Tuning a minibinder against a bacterial XRE family regulator

The target is a bacterial transcriptional regulator of the XRE family, possibly a single domain of it. Its binding site is a mostly helical, hydrophobic surface with an acidic edge.

Target sequence: MDIRDVFGKNLKLYRLKIGISQDALAAKMGVDRAHVSSMERGQQNVTIITLWHAALALDVKPAALLDDQAQD

Starting minibinder, 77 residues: MSPEERERIMLEPVREAMKEVAEEAKKNPRLKRNFLMVLFGGPGPIEEVVEEKKRTGEISSSEGAVFLEIYRLLMSS

Folding the sequences together gives this model.
């Protein structure tokens, strides 16, 4: 599975677990909603900075966003 | 403060967080594979990948130093 898909699926998984919208996650990350939407669809490169920001916003370890066993 | 120093300070928490991912990845082959994909984004020798990303402006020199440090930590015993 592509790392962009892994990250995007986990981003959505954890966002939904804490019950926030894409707009709310975008605000926490300092990006617009369209950027969050494209990340969740696996359409953005994953950088260490984005990984770190997402982990902070969702209050998870960065490694959790790279876990491809949690998605199914 | 120079732009380089400002960026280095901003990257310090990122660097620390990625070191923790690397330590976890040493114990978890699936995480290691996925983390390498984040660091490299593709095939090739790590130093050449980093230099190419620096040449194109995709990453700064400070980001490149973080990449190499984390890669070496990840590959250590």
């Amino acid at each position: 599975m592509d790392i962009r898909d892994v990250f995007g699926k986990n981003l959505k998984l954890y966002r939904l677990k804490i019950g926030i919208s894409q707009d709310a996650l975008a605000a926490k990350m300092g990006v617009d909603r369209a950027h969050v939407s494209s990340m969740e669809r696996g359409q953005q490169n994953v950088t260490i900075i984005t990984l770190w920001h997402a982990a902070l916003a969702l209050d998870v370890k960065p490694a959790a966003l790279l876990d491809d066993q949690a998605q199914d | 403060m120079s732009p380089e120093e400002r960026e280095r300070i901003m990257l310090e928490p990122v660097r620390e967080a990625m070191k923790e991912v690397a330590e976890e990845a040493k114990k978890n082959p699936r995480l290691k594979r996925n983390f390498l994909m984040v660091l490299f984004g593709g095939p090739g020798p790590i130093e050449e990948v980093v230099e190419e990303k620096k040449r194109t402006g995709e990453i700064s020199s400070s980001e490149g130093a973080v990449f190499l440090e984390i890669y070496r930590l990840l590959m250590s015993s």

The structures and binding effects described here all come from computation, and none has been measured.

At the start, binder helix 1 lies across the target's Ile48, Ile49, Leu51, Trp52 and Pro62. Helix 2 covers the target's Ile3, Val46, Ala63 and Leu66 and reaches Asp68 at the edge, while helix 4 meets target Ile48.

The first design carries L31G, at a helix 2 leucine that rests against target Ala63 and Leu66. Predicted binding is far weaker, and the binder can no longer be placed reliably on the target. Glycine removes the hydrophobic side chain and tends to loosen a helix, and either effect could be responsible.

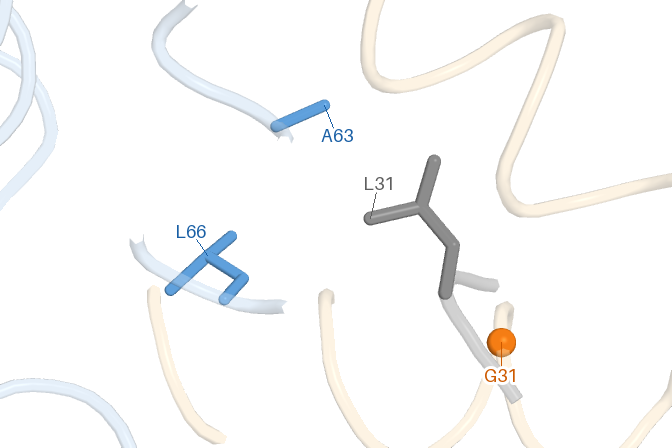
L31G near target Ala63 and Leu66, with the old side chain in gray, the new residue in orange and target residues in blue. Each close-up shows one of several predicted models, with close polar atoms joined by dashes; the text goes by what most predictions agree on, which may be fewer bonds.

Again from the starting sequence, F67K replaces a helix 4 phenylalanine that lies against target Ile48. The calculation favors it, making this the best design so far. Lys67 only grazes Ile48, while binder Val38 gains contact with target Thr47. The ring is evidently dispensable, and removing it may let helix 2 settle differently.

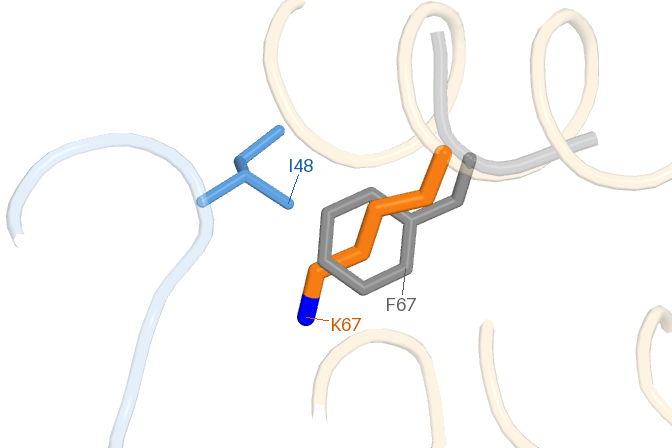
F67K beside target Ile48.

On that background, F40K changes a helix 2 phenylalanine that has no lasting contact with the target. The design is predicted to bind more tightly, and the substitution is kept. Lys40 also stays off the target, although binder Glu63 now meets target Ile49. The contacts offer no direct explanation, so the benefit may be indirect.

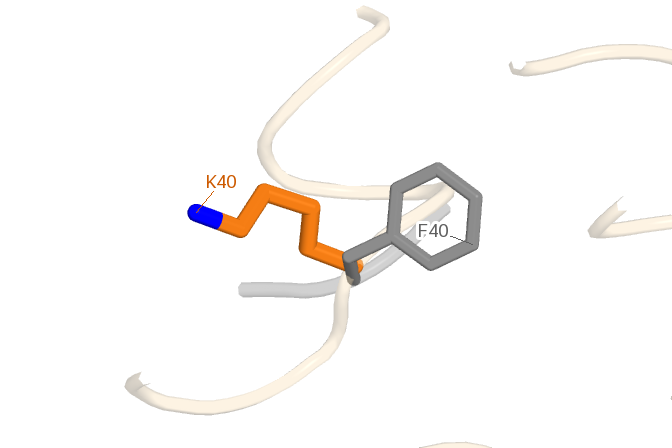
F40K, with no target residue near enough to show.

The next design combines L11F/R30A/L31F. Binder Leu11 touches target Ile49, Arg30 forms a salt bridge with target Asp68 and touches Gln69, and Leu31 sits against target Ala63 and Leu66. The result is far inferior by the score. Both phenylalanines keep the leucines' partners, Ala30 loses contact, and binder Glu63 shifts from target Ile49 to Ile48. Crowding by the rings or the lost charge pair could contribute, but their effects cannot be separated.

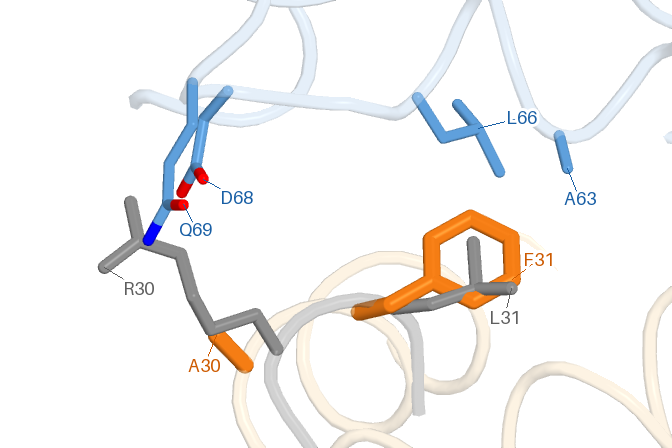
L31F and R30A with target Ala63, Leu66, Asp68 and Gln69.

E4D shortens a helix 1 glutamate that lies outside the interface. Predicted binding is essentially unchanged, and the substitution is not kept. Asp4 retains the charge and likewise does not engage the target.

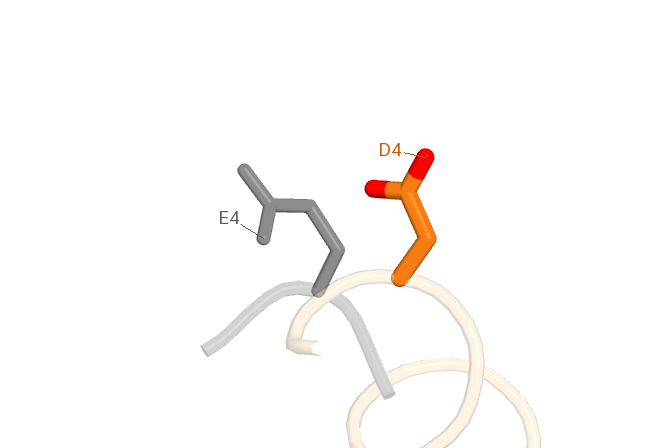
E4D, with no target residue close by.

R72E reverses the charge of a helix 4 arginine that has no regular partner on the target. The predicted effect is neutral, so arginine stays. Glu72 finds no partner either, which probably explains why the charge matters so little.

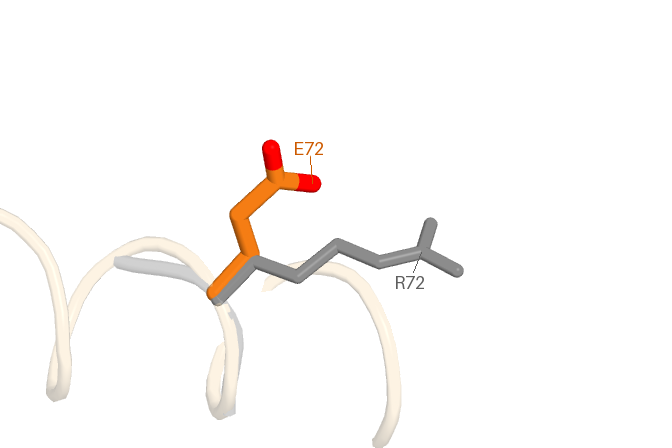
R72E, with no target residue in range.

E63Y puts an aromatic ring in place of the helix 4 glutamate that touches target Ile49. This design is disfavored by the calculation. Tyr63 reaches both Ile48 and Ile49, and binder Val14 gains Ile49, but binder Val66 loses its hold on Ile48. The ring may displace its neighbor, a reminder that new contacts need not improve the fit.

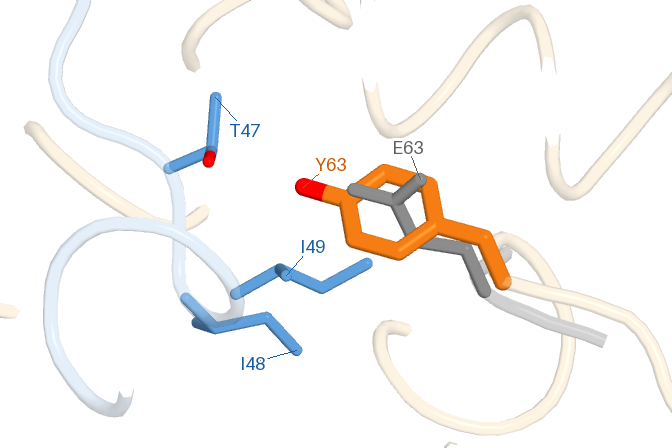
E63Y with target Thr47, Ile48 and Ile49.

M18V/R30E/N34V alters helices 1 and 2. Binder Met18 nestles among target Ile48, Leu51 and Pro62, and Arg30 pairs with target Asp68. Binder Asn34 touches target Ile3 and hydrogen bonds to the backbone of Leu66. The design is predicted to bind far more weakly, and no dependable bound arrangement emerges. Valine has neither methionine's reach nor asparagine's hydrogen-bonding side chain, and glutamate would face a like charge, so any of the three could be at fault.

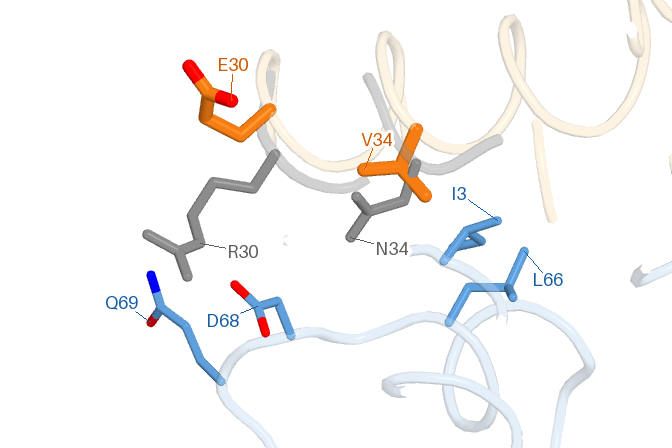
N34V and R30E with target Ile3, Leu66, Asp68 and Gln69.

In A17G/L31I/S62R, the outgoing Ala17 brushes target Trp52 and Pro62, Leu31 rests on target Ala63 and Leu66, and Ser62 has no consistent partner. Predicted binding is stronger, and all three substitutions join F40K/F67K in the best design so far. Ile31 contacts target Ala63 and Asp67, Gly17 only skims Trp52, and Arg62 stays off the target. Binder Met10, Met18 and Val21 gain target Ile49, Trp52 and Ala63 respectively, while binder Val38 loses target Leu66. Helix 1 may be seating more closely, though no single substitution can be credited.

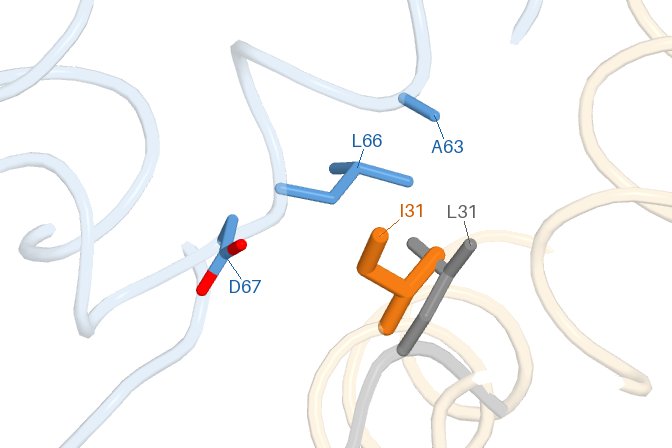
L31I with target Ala63, Leu66 and Asp67.

Next comes R30H/E63D/V66A. Binder Arg30 now forms salt bridges with both target Asp67 and Asp68, Glu63 lightly touches target Thr47, Ile48 and Ile49, and Val66 leans on Ile48. The predicted effect is strongly negative. His30 hydrogen bonds to Asp67 and touches target Gln69 but forms neither salt bridge, Asp63 remains marginal, and Ala66 falls short of the target. Losses at both the acidic edge and the hydrophobic patch may add up.

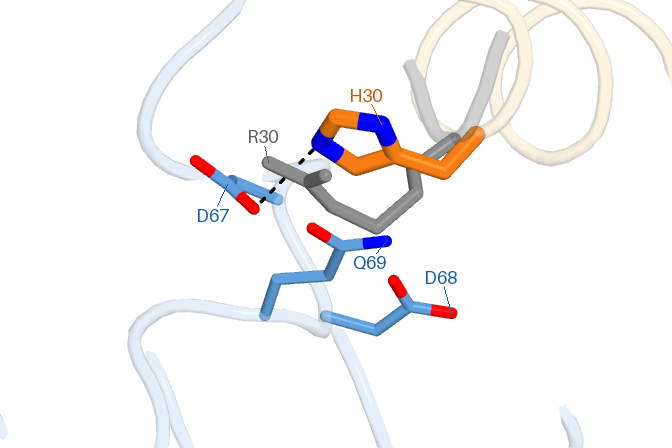
R30H with target Asp67, Asp68 and Gln69.

P13E replaces a helix 1 proline that lies against target Trp52. The calculation shows no real preference, and proline stays. Glu13 makes only glancing contact with the ring, while binder Met10 gains target His53 and binder Lys67 gains target Ile48, perhaps in compensation.

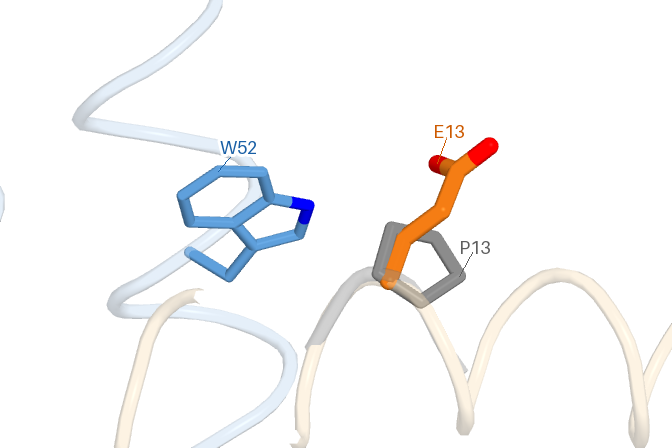
P13E beside target Trp52.

R30N, made alone, exchanges the binder arginine that pairs with target Asp67 and Asp68. Predicted binding is about the same, and the substitution is not adopted. Asn30 merely brushes target Leu66, Asp68 and Gln69. These salt bridges seem to add little, as is common for charge pairs exposed to water. This also cautions against blaming the earlier combined losses on the removal of Arg30 alone.

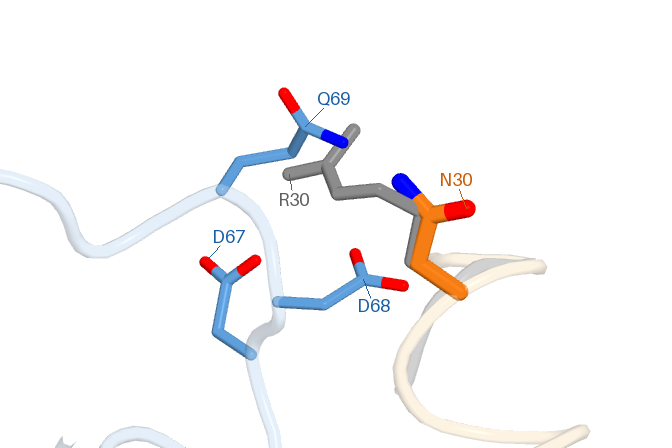
R30N with target Asp67, Asp68 and Gln69.

I31S places a small polar residue where binder Ile31 meets target Ala63 and Asp67. The design is inferior by the score. Ser31 does not hold the target, binder Val21 and Glu24 both lose Ala63, and binder Arg30 loses its bridge to Asp67. New contacts, including binder Met37 with target Met1 and binder Val38 with target Leu66, do not make up the difference. Together with L31G, this suggests that position 31 needs a substantial hydrophobic side chain.

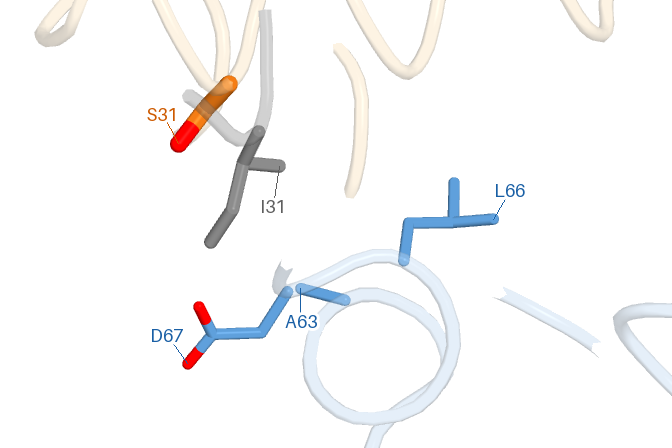
I31S with target Ala63, Leu66 and Asp67.

L11M/N34K/V38F changes binder Leu11, which touches target Ile49, and Asn34, which bonds to the target's Leu66 backbone. It also replaces Val38, which sits among target Ile3, Val46, Thr47 and Ile48. The calculation strongly disfavors the combination. Met11 keeps Ile49, Lys34 trades its former contacts for a salt bridge with target Asp68, and Phe38 reaches target Leu51 and Leu66 but leaves Ile3. Meanwhile binder Met10, Pro13 and Met18 lose target Ile49, Trp52 and Leu51 respectively. The large ring may push helix 1 aside, and the missing hydrogen bond may also matter.

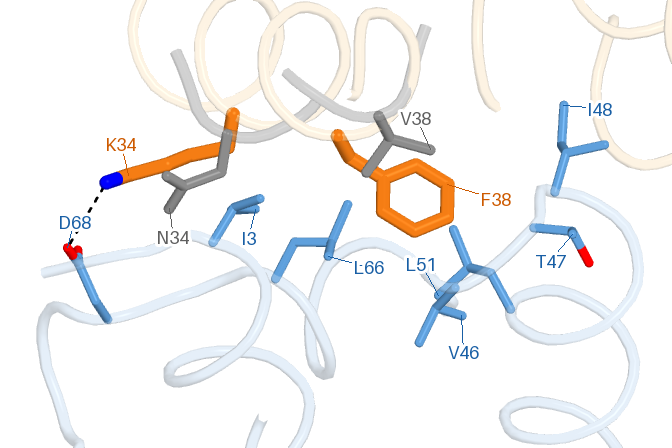
V38F and N34K with target Ile3, Val46, Thr47, Ile48, Leu51, Leu66 and Asp68.

E24S/R33Q/E63S removes three binder charges. Glu24 touches target Ala63, Arg33 pairs with target Asp68, and Glu63 skims target Thr47 through Ile49. Predicted binding is weaker. Ser24 and Gln33 disengage, and Ser63 just reaches Ile49. Binder Val21 and Ile31 lose Ala63, although Ile31 gains target Leu66, and binder Val66 loses target Ile48. The longer polar side chains may collectively help position the hydrophobic ones.

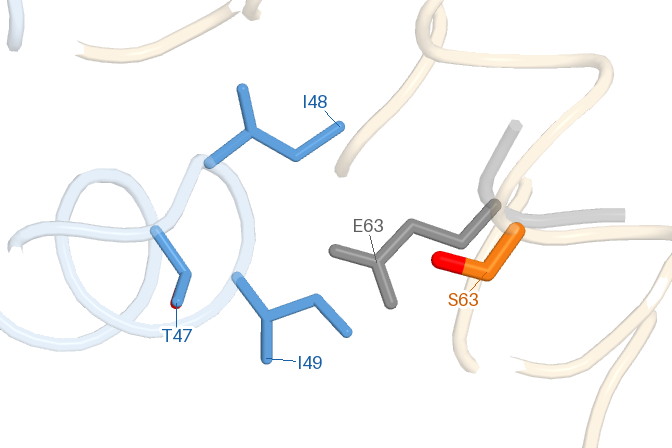
E63S with target Thr47, Ile48 and Ile49.

M10I swaps a helix 1 methionine that rests on target Ile49. The design is comparable by the score, and methionine is retained. Ile10 does not maintain the contact, which suggests that it contributes little.

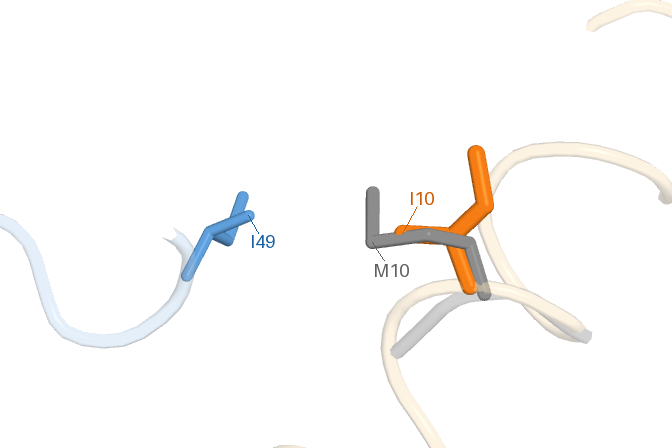
M10I beside target Ile49.

The best design overall carries A17G/L31I/F40K/S62R/F67K. It is predicted to bind far more tightly than the starting minibinder, and its interface is modelled with confidence.

Final sequence: MSPEERERIMLEPVREGMKEVAEEAKKNPRIKRNFLMVLKGGPGPIEEVVEEKKRTGEISSREGAVKLEIYRLLMSS

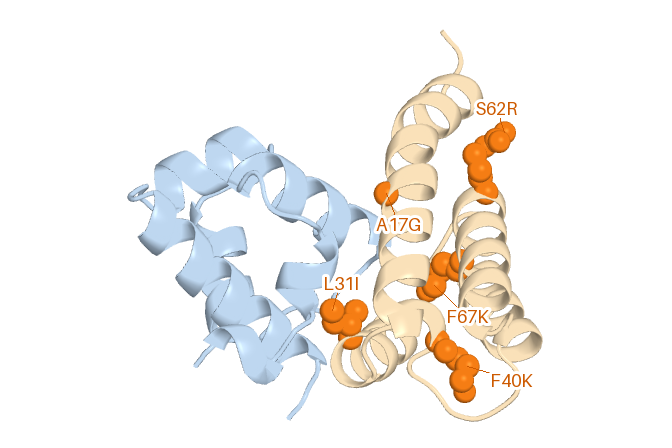
The final complex, with the target in pale blue, the binder in pale orange and the side chains that differ from the start as orange spheres.

For this target, the predictions favor a binder that covers the hydrophobic surface mainly with medium-sized nonpolar side chains. Binder Val14, Met18 and Val21 span target Ile48, Leu51, Trp52, Pro62 and Ala63, while binder Val38 and Val66 also close around Ile48. The clearest preference is for leucine or isoleucine at binder position 31, against target Ala63. Binder Asn34 supplies a hydrogen bond to the target's Leu66 backbone and appears worth keeping, although it, like Met18, Val38 and Val66, is changed only in combinations.

Around the edge, the predictions favor lysine over phenylalanine at binder positions 40 and 67, and they tolerate asparagine in place of Arg30 beside the target's acidic pair. They disfavor glycine or serine at binder position 31 and tyrosine at 63. Less certainly, they argue against putting aromatic rings at binder positions 11, 31 and 38, or removing the charged side chains at 24, 33 and 63 together.